Minibinder design against ribosomal protein bL12c

The target was the large ribosomal subunit protein bL12c of flowering plants (Mesangiospermae), a component of the chloroplast ribosome.

Target sequence: MSRINSARLTAADAPPVVEEKTEFDVVIDEVPSNARIATIKAVRALTNLALKEAKELIEGLPKKFKEGVSQEEAEEAKKQLEEAGAKVSIA

The starting design was a helical minibinder of 87 residues: SLKEKIRELIIEVRELLREARRLLRELPDNPEAVKRIKNLIDVIELLLEEVKGLYEEPEPSEKNYEDLREFYEFLKRQLERIKEYFQ

The two are predicted to dock like this:
Amino acid sequence: MSRINSARLTAADAPPVVEEKTEFDVVIDEVPSNARIATIKAVRALTNLALKEAKELIEGLPKKFKEGVSQEEAEEAKKQLEEAGAKVSIA
Amino acid sequence: SLKEKIRELIIEVRELLREARRLLRELPDNPEAVKRIKNLIDVIELLLEEVKGLYEEPEPSEKNYEDLREFYEFLKRQLERIKEYFQ
Repeated sequence: MSRINSARLTAADAPPVVEEKTEFDVVIDEVPSNARIATIKAVRALTNLALKEAKELIEGLPKKFKEGVSQEEAEEAKKQLEEAGAKVSIA
Repeated sequence: SLKEKIRELIIEVRELLREARRLLRELPDNPEAVKRIKNLIDVIELLLEEVKGLYEEPEPSEKNYEDLREFYEFLKRQLERIKEYFQ
């Protein structure tokens, strides 16, 4: 028996090729009123936004906070914002 | 003059900072209040550095001054809300 059944290794037998997502968006969904200051502080620490810009960002929710970042950066941002009390999603 | 307005804002932010620090010393009984006041103090300190930076600019923008003044009023309101909640 030879190994000439390469047809079993054709696209019909191969696992489907699934594109792995490499860029993520971080969305701030909600900031409770008692967490607004803590969230502004976290936004300021994660970005170079001026304080007014950070305040405006959290007043226009839901809003994209970061776009096209690595999974590691998105998860770190989500962690810090959630620790401040914000509701955050990664898309 | 705009420089004088910015200097006055520095003074006002420093006064707000002192008030927030005083409140922190006087309200030790509530961990939630303490956490909120500490976070507020940190942001007031950041504002102070931004207003001082504006003061040192050769040609400070009136728009930037107005933005910092508005943020000061926002923080002042947040401190008042904390005080009202814990009366």

The site was a helical surface of the target, where nonpolar Ile37, Ala38, Ile40 and Leu51 lay among basic Arg36, Lys41, Arg44, Lys52 and Lys55, with Asn34 nearby. The binder met it with its second and third helices. All structures and rankings here came from computational prediction, and none from an experiment. Each round made replacements in the baseline, meaning the best binder up to that point, and was compared with it.

Round 1. Arg36Lys/Asn39Gln/Gln78His/Arg81Met changed both contacting helices. In helix 2, Arg36 had rested against target Asn34, while Asn39 touched target Ala38 and hydrogen-bonded to Lys41. In helix 3, Gln78 had met target Ile37, and Arg81 sat near the like-charged target Arg36. The variant ranked far worse, with no dependable model of the complex, and was dropped. Lengthening residue 39 may have displaced its hydrogen bond, but no replacement could be blamed individually.

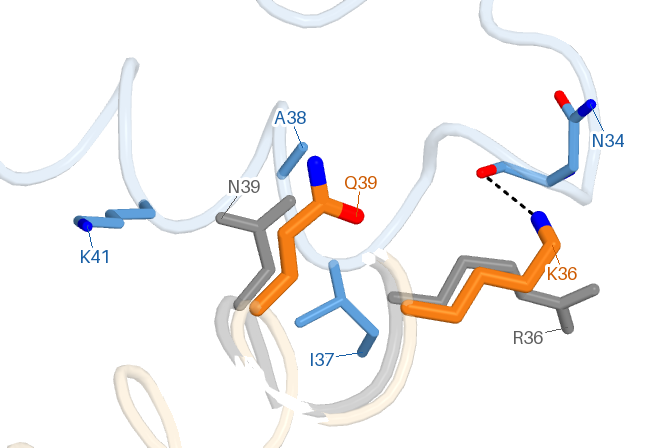
Asn39Gln and Arg36Lys near target Asn34, Ile37, Ala38 and Lys41, with old side chains gray, new ones orange and target residues blue. Throughout, dashed lines are the polar contacts of just the one model drawn; the discussion ignores those that don't recur across predictions.

Round 2. Phe71Tyr added a hydroxyl to a helix 3 ring that lay against target Ile40, Leu51 and Lys55. This alone ranked far worse, and the binder could no longer be placed with confidence. The ring probably occupied a snug, nonpolar space that offered a hydroxyl neither room nor a hydrogen-bond partner.

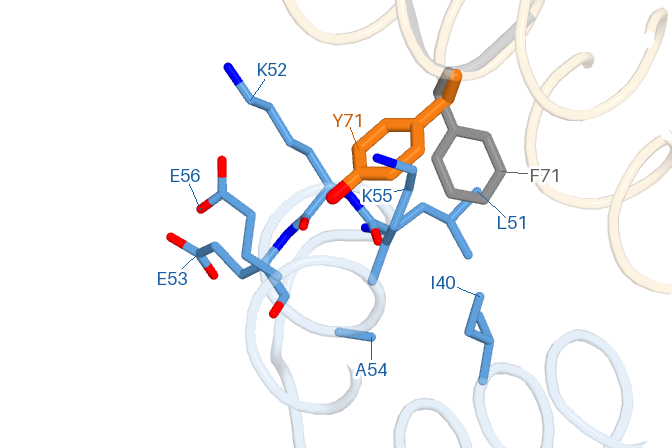
Phe71Tyr, overlaid on the baseline pose, near target Ile40, Leu51, Lys52 and Lys55.

Round 3. Leu40Tyr/Leu47Phe/Asp67Glu/Phe71Gln altered the leucines touching target Ile37 and Leu51 respectively, the aspartate salt-bridged to target Lys52, and Phe71 again. The result ranked far worse and gave no reliable pose. A polar side chain at 71 was a plausible cause, in line with round 2, though the new aromatic rings could also have crowded the interface.

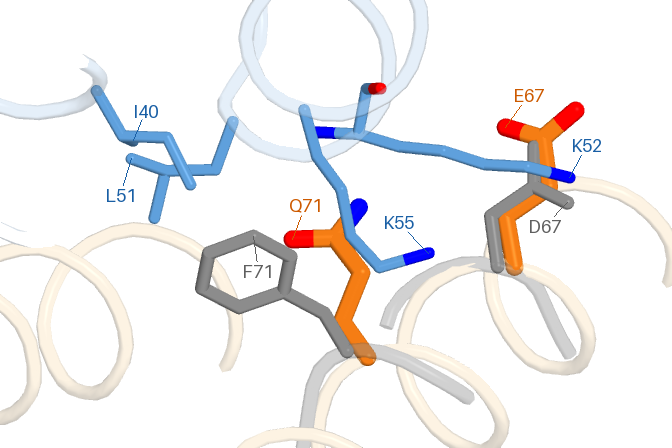
Phe71Gln and Asp67Glu, overlaid on the baseline pose, near target Ile40, Leu51, Lys52 and Lys55.

Round 4. Glu50Lys/Phe71Pro/Phe74Leu/Leu75Ala reversed a charge and removed bulk from helix 3. Glu50 had formed a salt bridge with target Arg44, and both touched Leu51 and hydrogen-bonded to its backbone. Next to Phe71, Phe74 had covered target Arg36, Ile37, Ile40 and Lys55, while Leu75 only grazed Ile37. The combination ranked far worse, its docking uncertain. Lysine facing arginine, proline within a helix and lost aromatic packing were all credible, inseparable causes.

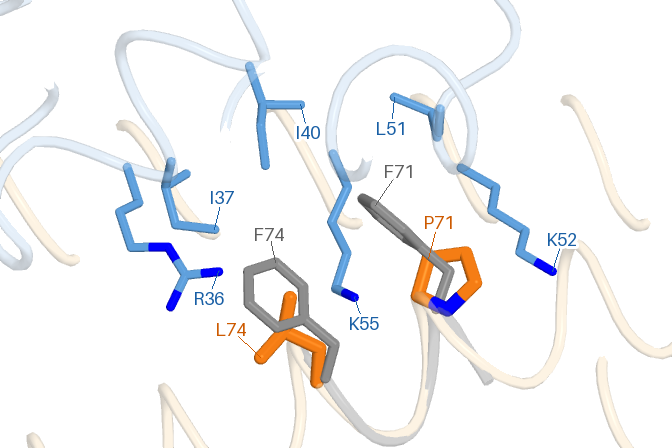
Phe74Leu and Phe71Pro, overlaid on the baseline pose, near target Arg36, Ile37, Ile40, Leu51, Lys52 and Lys55.

Round 5. Glu50Asp shortened the helix 2 acid that engaged target Arg44 and Leu51. It ranked better and became the baseline. Asp50 kept the Arg44 salt bridge but gave up both the packing and the backbone hydrogen bond with Leu51, so those were evidently dispensable. The shorter side chain may have held its charge in place with less strain, though the contacts alone did not explain the gain.

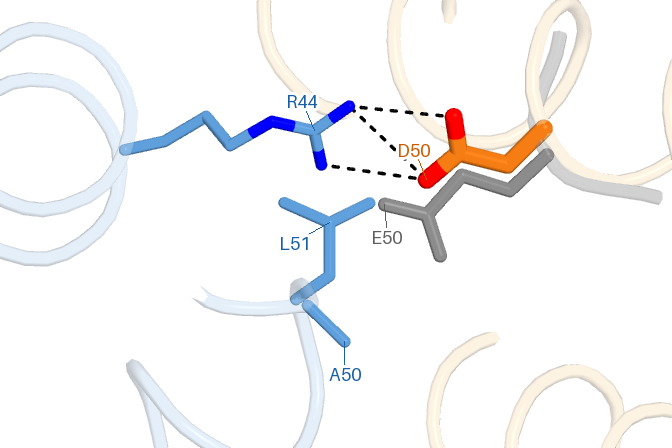
Glu50Asp beside target Arg44, Ala50 and Leu51.

Round 6. Leu75Phe put a ring at a helix 3 position that had only brushed target Ile37. The design ranked far worse, and no trustworthy complex emerged. Since the leucine had so little target contact to lose, the ring may have disturbed the binder's own helix packing or the neighboring interface residues.

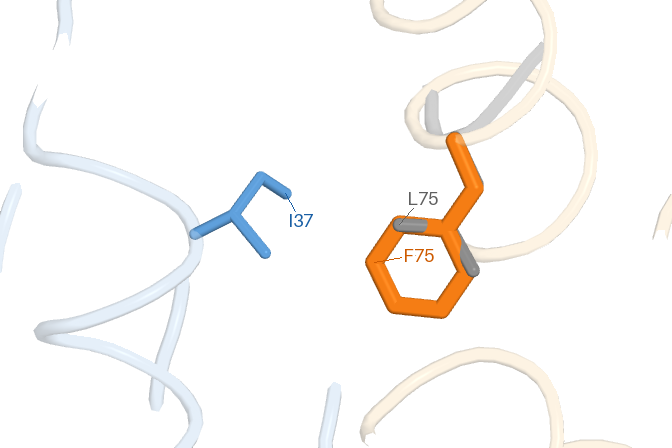
Leu75Phe, overlaid on the baseline pose, beside target Ile37.

Round 7. Leu75Trp placed a still larger ring at the same spot on the margin of target Ile37. It too ranked far worse, without a credible pose. Together, the two single replacements suggested that this position had little room for aromatic bulk.

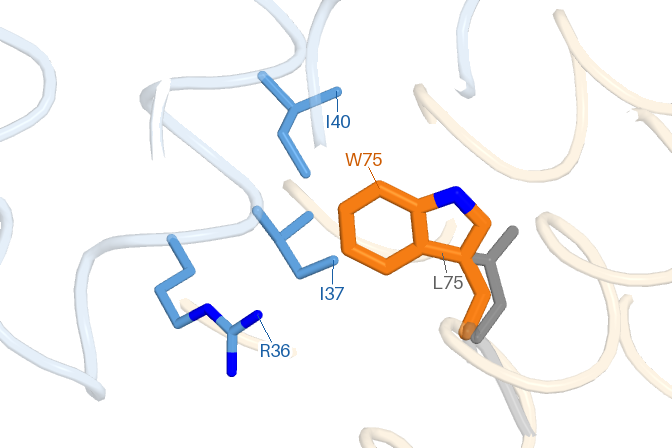
Leu75Trp, overlaid on the baseline pose, near target Arg36, Ile37 and Ile40.

Round 8. Asn39Gln/Leu40Glu/Asp42Ser/Asp67Glu changed the binder's partners for target Lys41 (the Asn39 hydrogen bond and Asp42 salt bridge), Ile37 (Leu40) and Lys52 (Asp67). The variant ranked far worse and its position on the target was unresolved. Removing an acid from Lys41 and setting a charge against nonpolar Ile37 both looked costly, but neither was tested alone.

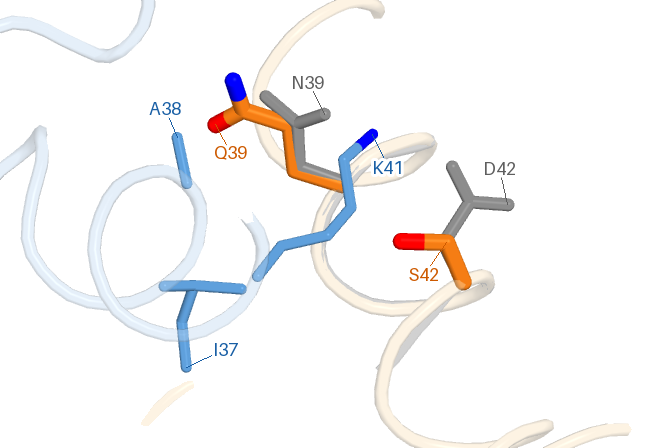
Asn39Gln and Asp42Ser, overlaid on the baseline pose, near target Ile37, Ala38 and Lys41.

Round 9. Asp67Val/Glu70Asp/Leu75Ile/Arg81Glu fell entirely in helix 3. Asp67 and Glu70 had both formed salt bridges with target Lys52, Leu75 had skimmed Ile37, and Arg81 had been close to target Arg36. This set ranked far worse, with no convincing placement. Removing one acid and shortening the other may have weakened the predicted hold on Lys52, and the β-branched valine and isoleucine may have suited the helix poorly.

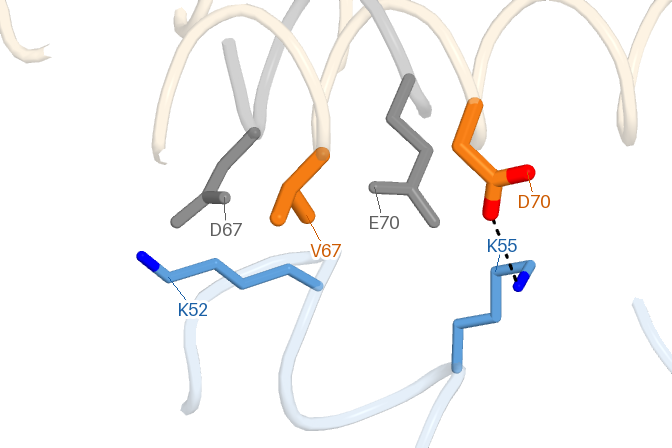
Asp67Val and Glu70Asp near target Lys52 and Lys55.

Round 10. Arg36Gln neutralized the helix 2 residue that leaned on target Asn34. The change ranked better and was carried forward. Gln36 made only faint contact with Asn34, so added packing was not the explanation. More likely, shedding a positive charge helped beside a basic surface. That would also fit round 1, whose lysine had kept the charge.

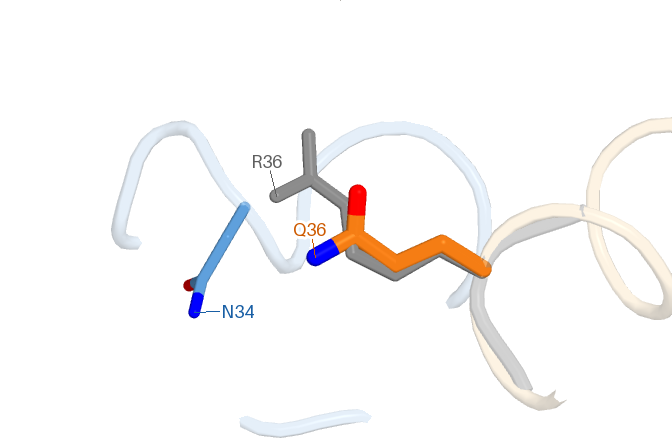
Arg36Gln beside target Asn34.

Round 11. Leu46Ser put a small polar side chain in helix 2, where leucine now lay against target Arg44 and Leu51. It ranked worse, leaving the baseline unchanged. Ser46 still touched Leu51 but no longer Arg44. Elsewhere, binder Asn39 gained packing against target Lys41 and Glu70 gained a salt bridge to Lys55, while Phe74 lost contact with target Arg36. The new contacts apparently could not make up for the reduced nonpolar cover.

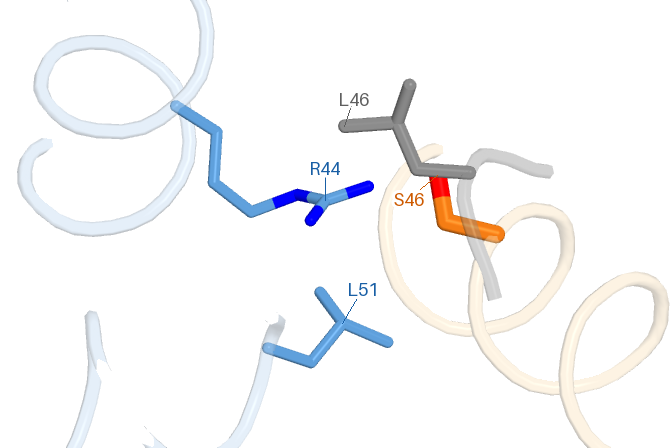
Leu46Ser beside target Arg44 and Leu51.

Round 12. Asn39Leu exchanged the amide that touched target Ala38 and hydrogen-bonded to Lys41 for a hydrocarbon of similar size. The ranking was far worse, and the model settled on no reliable pose. Leucine cannot make that hydrogen bond, which suggested that the polar contact mattered. Glutamine had appeared here only within the poorly ranked sets of rounds 1 and 8, so whether a longer amide could serve remained open.

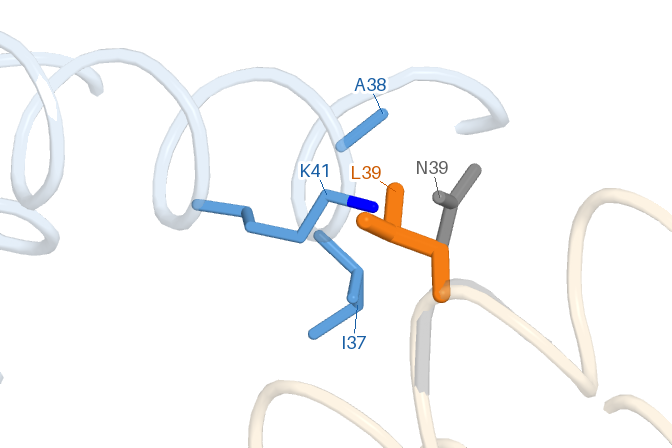
Asn39Leu, overlaid on the baseline pose, near target Ile37, Ala38 and Lys41.

Round 13. Gln36Phe/Leu40Ala/Leu46Asn/Phe74Ala enlarged the residue near target Asn34 and altered those covering target Ile37 (Leu40), Arg44 and Leu51 (Leu46), and the patch around Ile40 (Phe74). The design ranked far worse and yielded no dependable complex. The combined loss of nonpolar surface was the likely reason, which a peripheral ring at 36 did not offset.

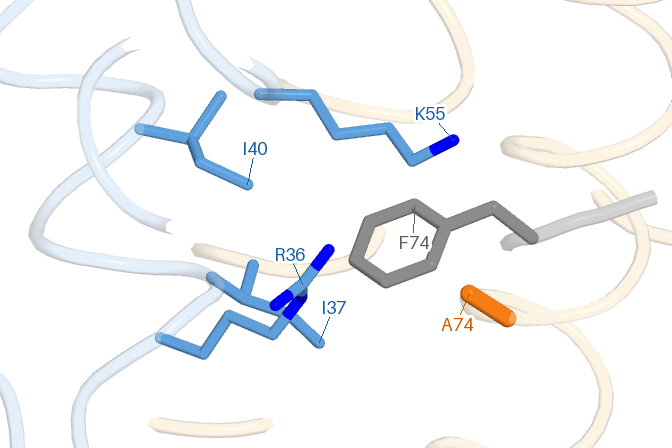
Phe74Ala near target Arg36, Ile37, Ile40 and Lys55.

Round 14. Leu40Phe/Leu46Ala/Phe74Glu/Arg81Glu revisited the same nonpolar contacts and reversed the charge near target Arg36. It also ranked far worse, with the binder's placement in doubt. Although target Arg36 and Lys55 flanked position 74, an acid there would have faced Ile37 and Ile40 too, probably a poor trade for the ring. The changes at 40 and 46 may have added to the loss.

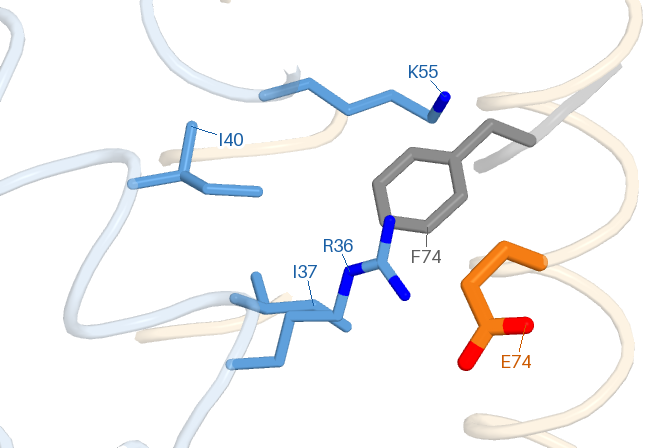
Phe74Glu near target Arg36, Ile37, Ile40 and Lys55.

Round 15. Asn30Asp/Ile37Val/Arg77Glu/Arg81Glu changed binder residues in a loop (30), helix 2 (37) and helix 3 (77 and 81). Only Arg81 had been noticeably close to the target, beside its Arg36. The variant ranked better, and all four replacements entered the baseline. None of the new side chains made a steady target contact. Relief of the arginine repulsion and a more negative binder overall were plausible reasons, though no single replacement could take the credit. The result also suggested that Arg81Glu had not been the main problem in rounds 9 and 14.

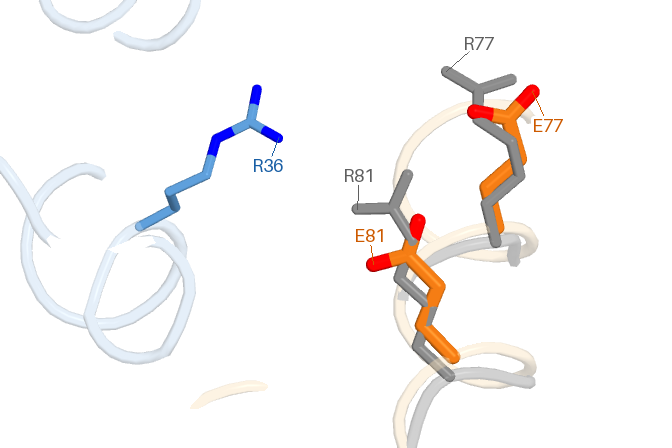
Arg81Glu and Arg77Glu with target Arg36.

Round 16. Ile11Arg/Pro28Ser/Leu46Met/Asn64Arg combined changes away from the target, in helix 1, a loop and helix 3, with one at Leu46, which in this baseline touched only target Leu51. The set ranked better and was kept. Met46 reached target Lys41 and Arg44 as well as Leu51, while the other new residues made no lasting target contact. Flexible methionine can lie along the hydrocarbon stems of basic side chains, which made it the likeliest contributor, though it was not tested alone. The gain despite two added arginines argued against net charge being the whole story.

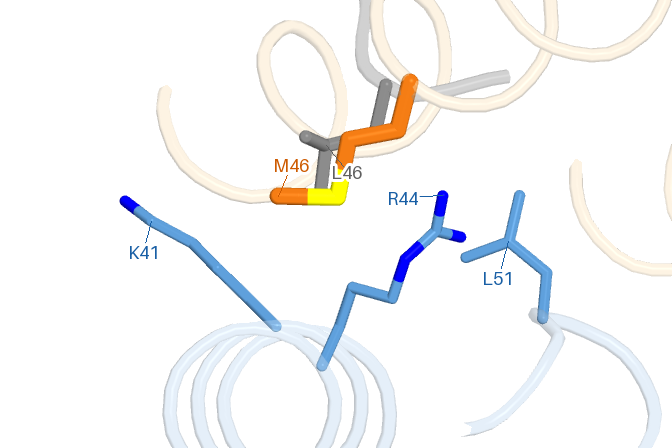
Leu46Met beside target Lys41, Arg44 and Leu51.

The round 16 design was the best overall. It ranked far better than the start, had a confidently predicted interface, and carried Ile11Arg/Pro28Ser/Asn30Asp/Arg36Gln/Ile37Val/Leu46Met/Glu50Asp/Asn64Arg/Arg77Glu/Arg81Glu.

Final sequence: SLKEKIRELIREVRELLREARRLLRELSDDPEAVKQVKNLIDVIEMLLEDVKGLYEEPEPSEKRYEDLREFYEFLKEQLEEIKEYFQ

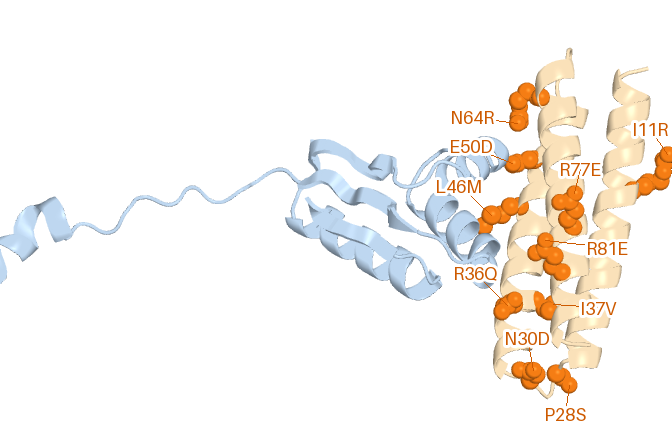
The whole final complex, with the target pale blue, the binder pale orange and side chains that differ from the start as orange spheres.

The predictions favored a closely fitted nonpolar center. Binder Phe71 and Phe74 covered target Ile40 and its neighbors, Leu40, Val43 and Gln78 met target Ile37, and Leu47 and Met46 met Leu51. Single replacements supported phenylalanine at 71 and a sizeable nonpolar side chain at 46. The case for Leu40 and Phe74 rested on their contacts and on grouped changes, and Val43 was never varied.

Around that center, the predictions favored polar and acidic partners for the target's basic residues: Asn39 and Asp42 for Lys41, the short Asp50 for Arg44, and Asp67 and Glu70 for Lys52. Neutral glutamine was preferred to arginine at binder position 36, and acids at 77 and 81 belonged to an improved set. Binder Lys63 remained near target Lys52, a possible repulsion left untested. On these predictions, the changes to avoid were a hydroxyl on the ring at 71, aromatic bulk at 75, a nonpolar side chain in place of Asn39, and a small polar one at 46.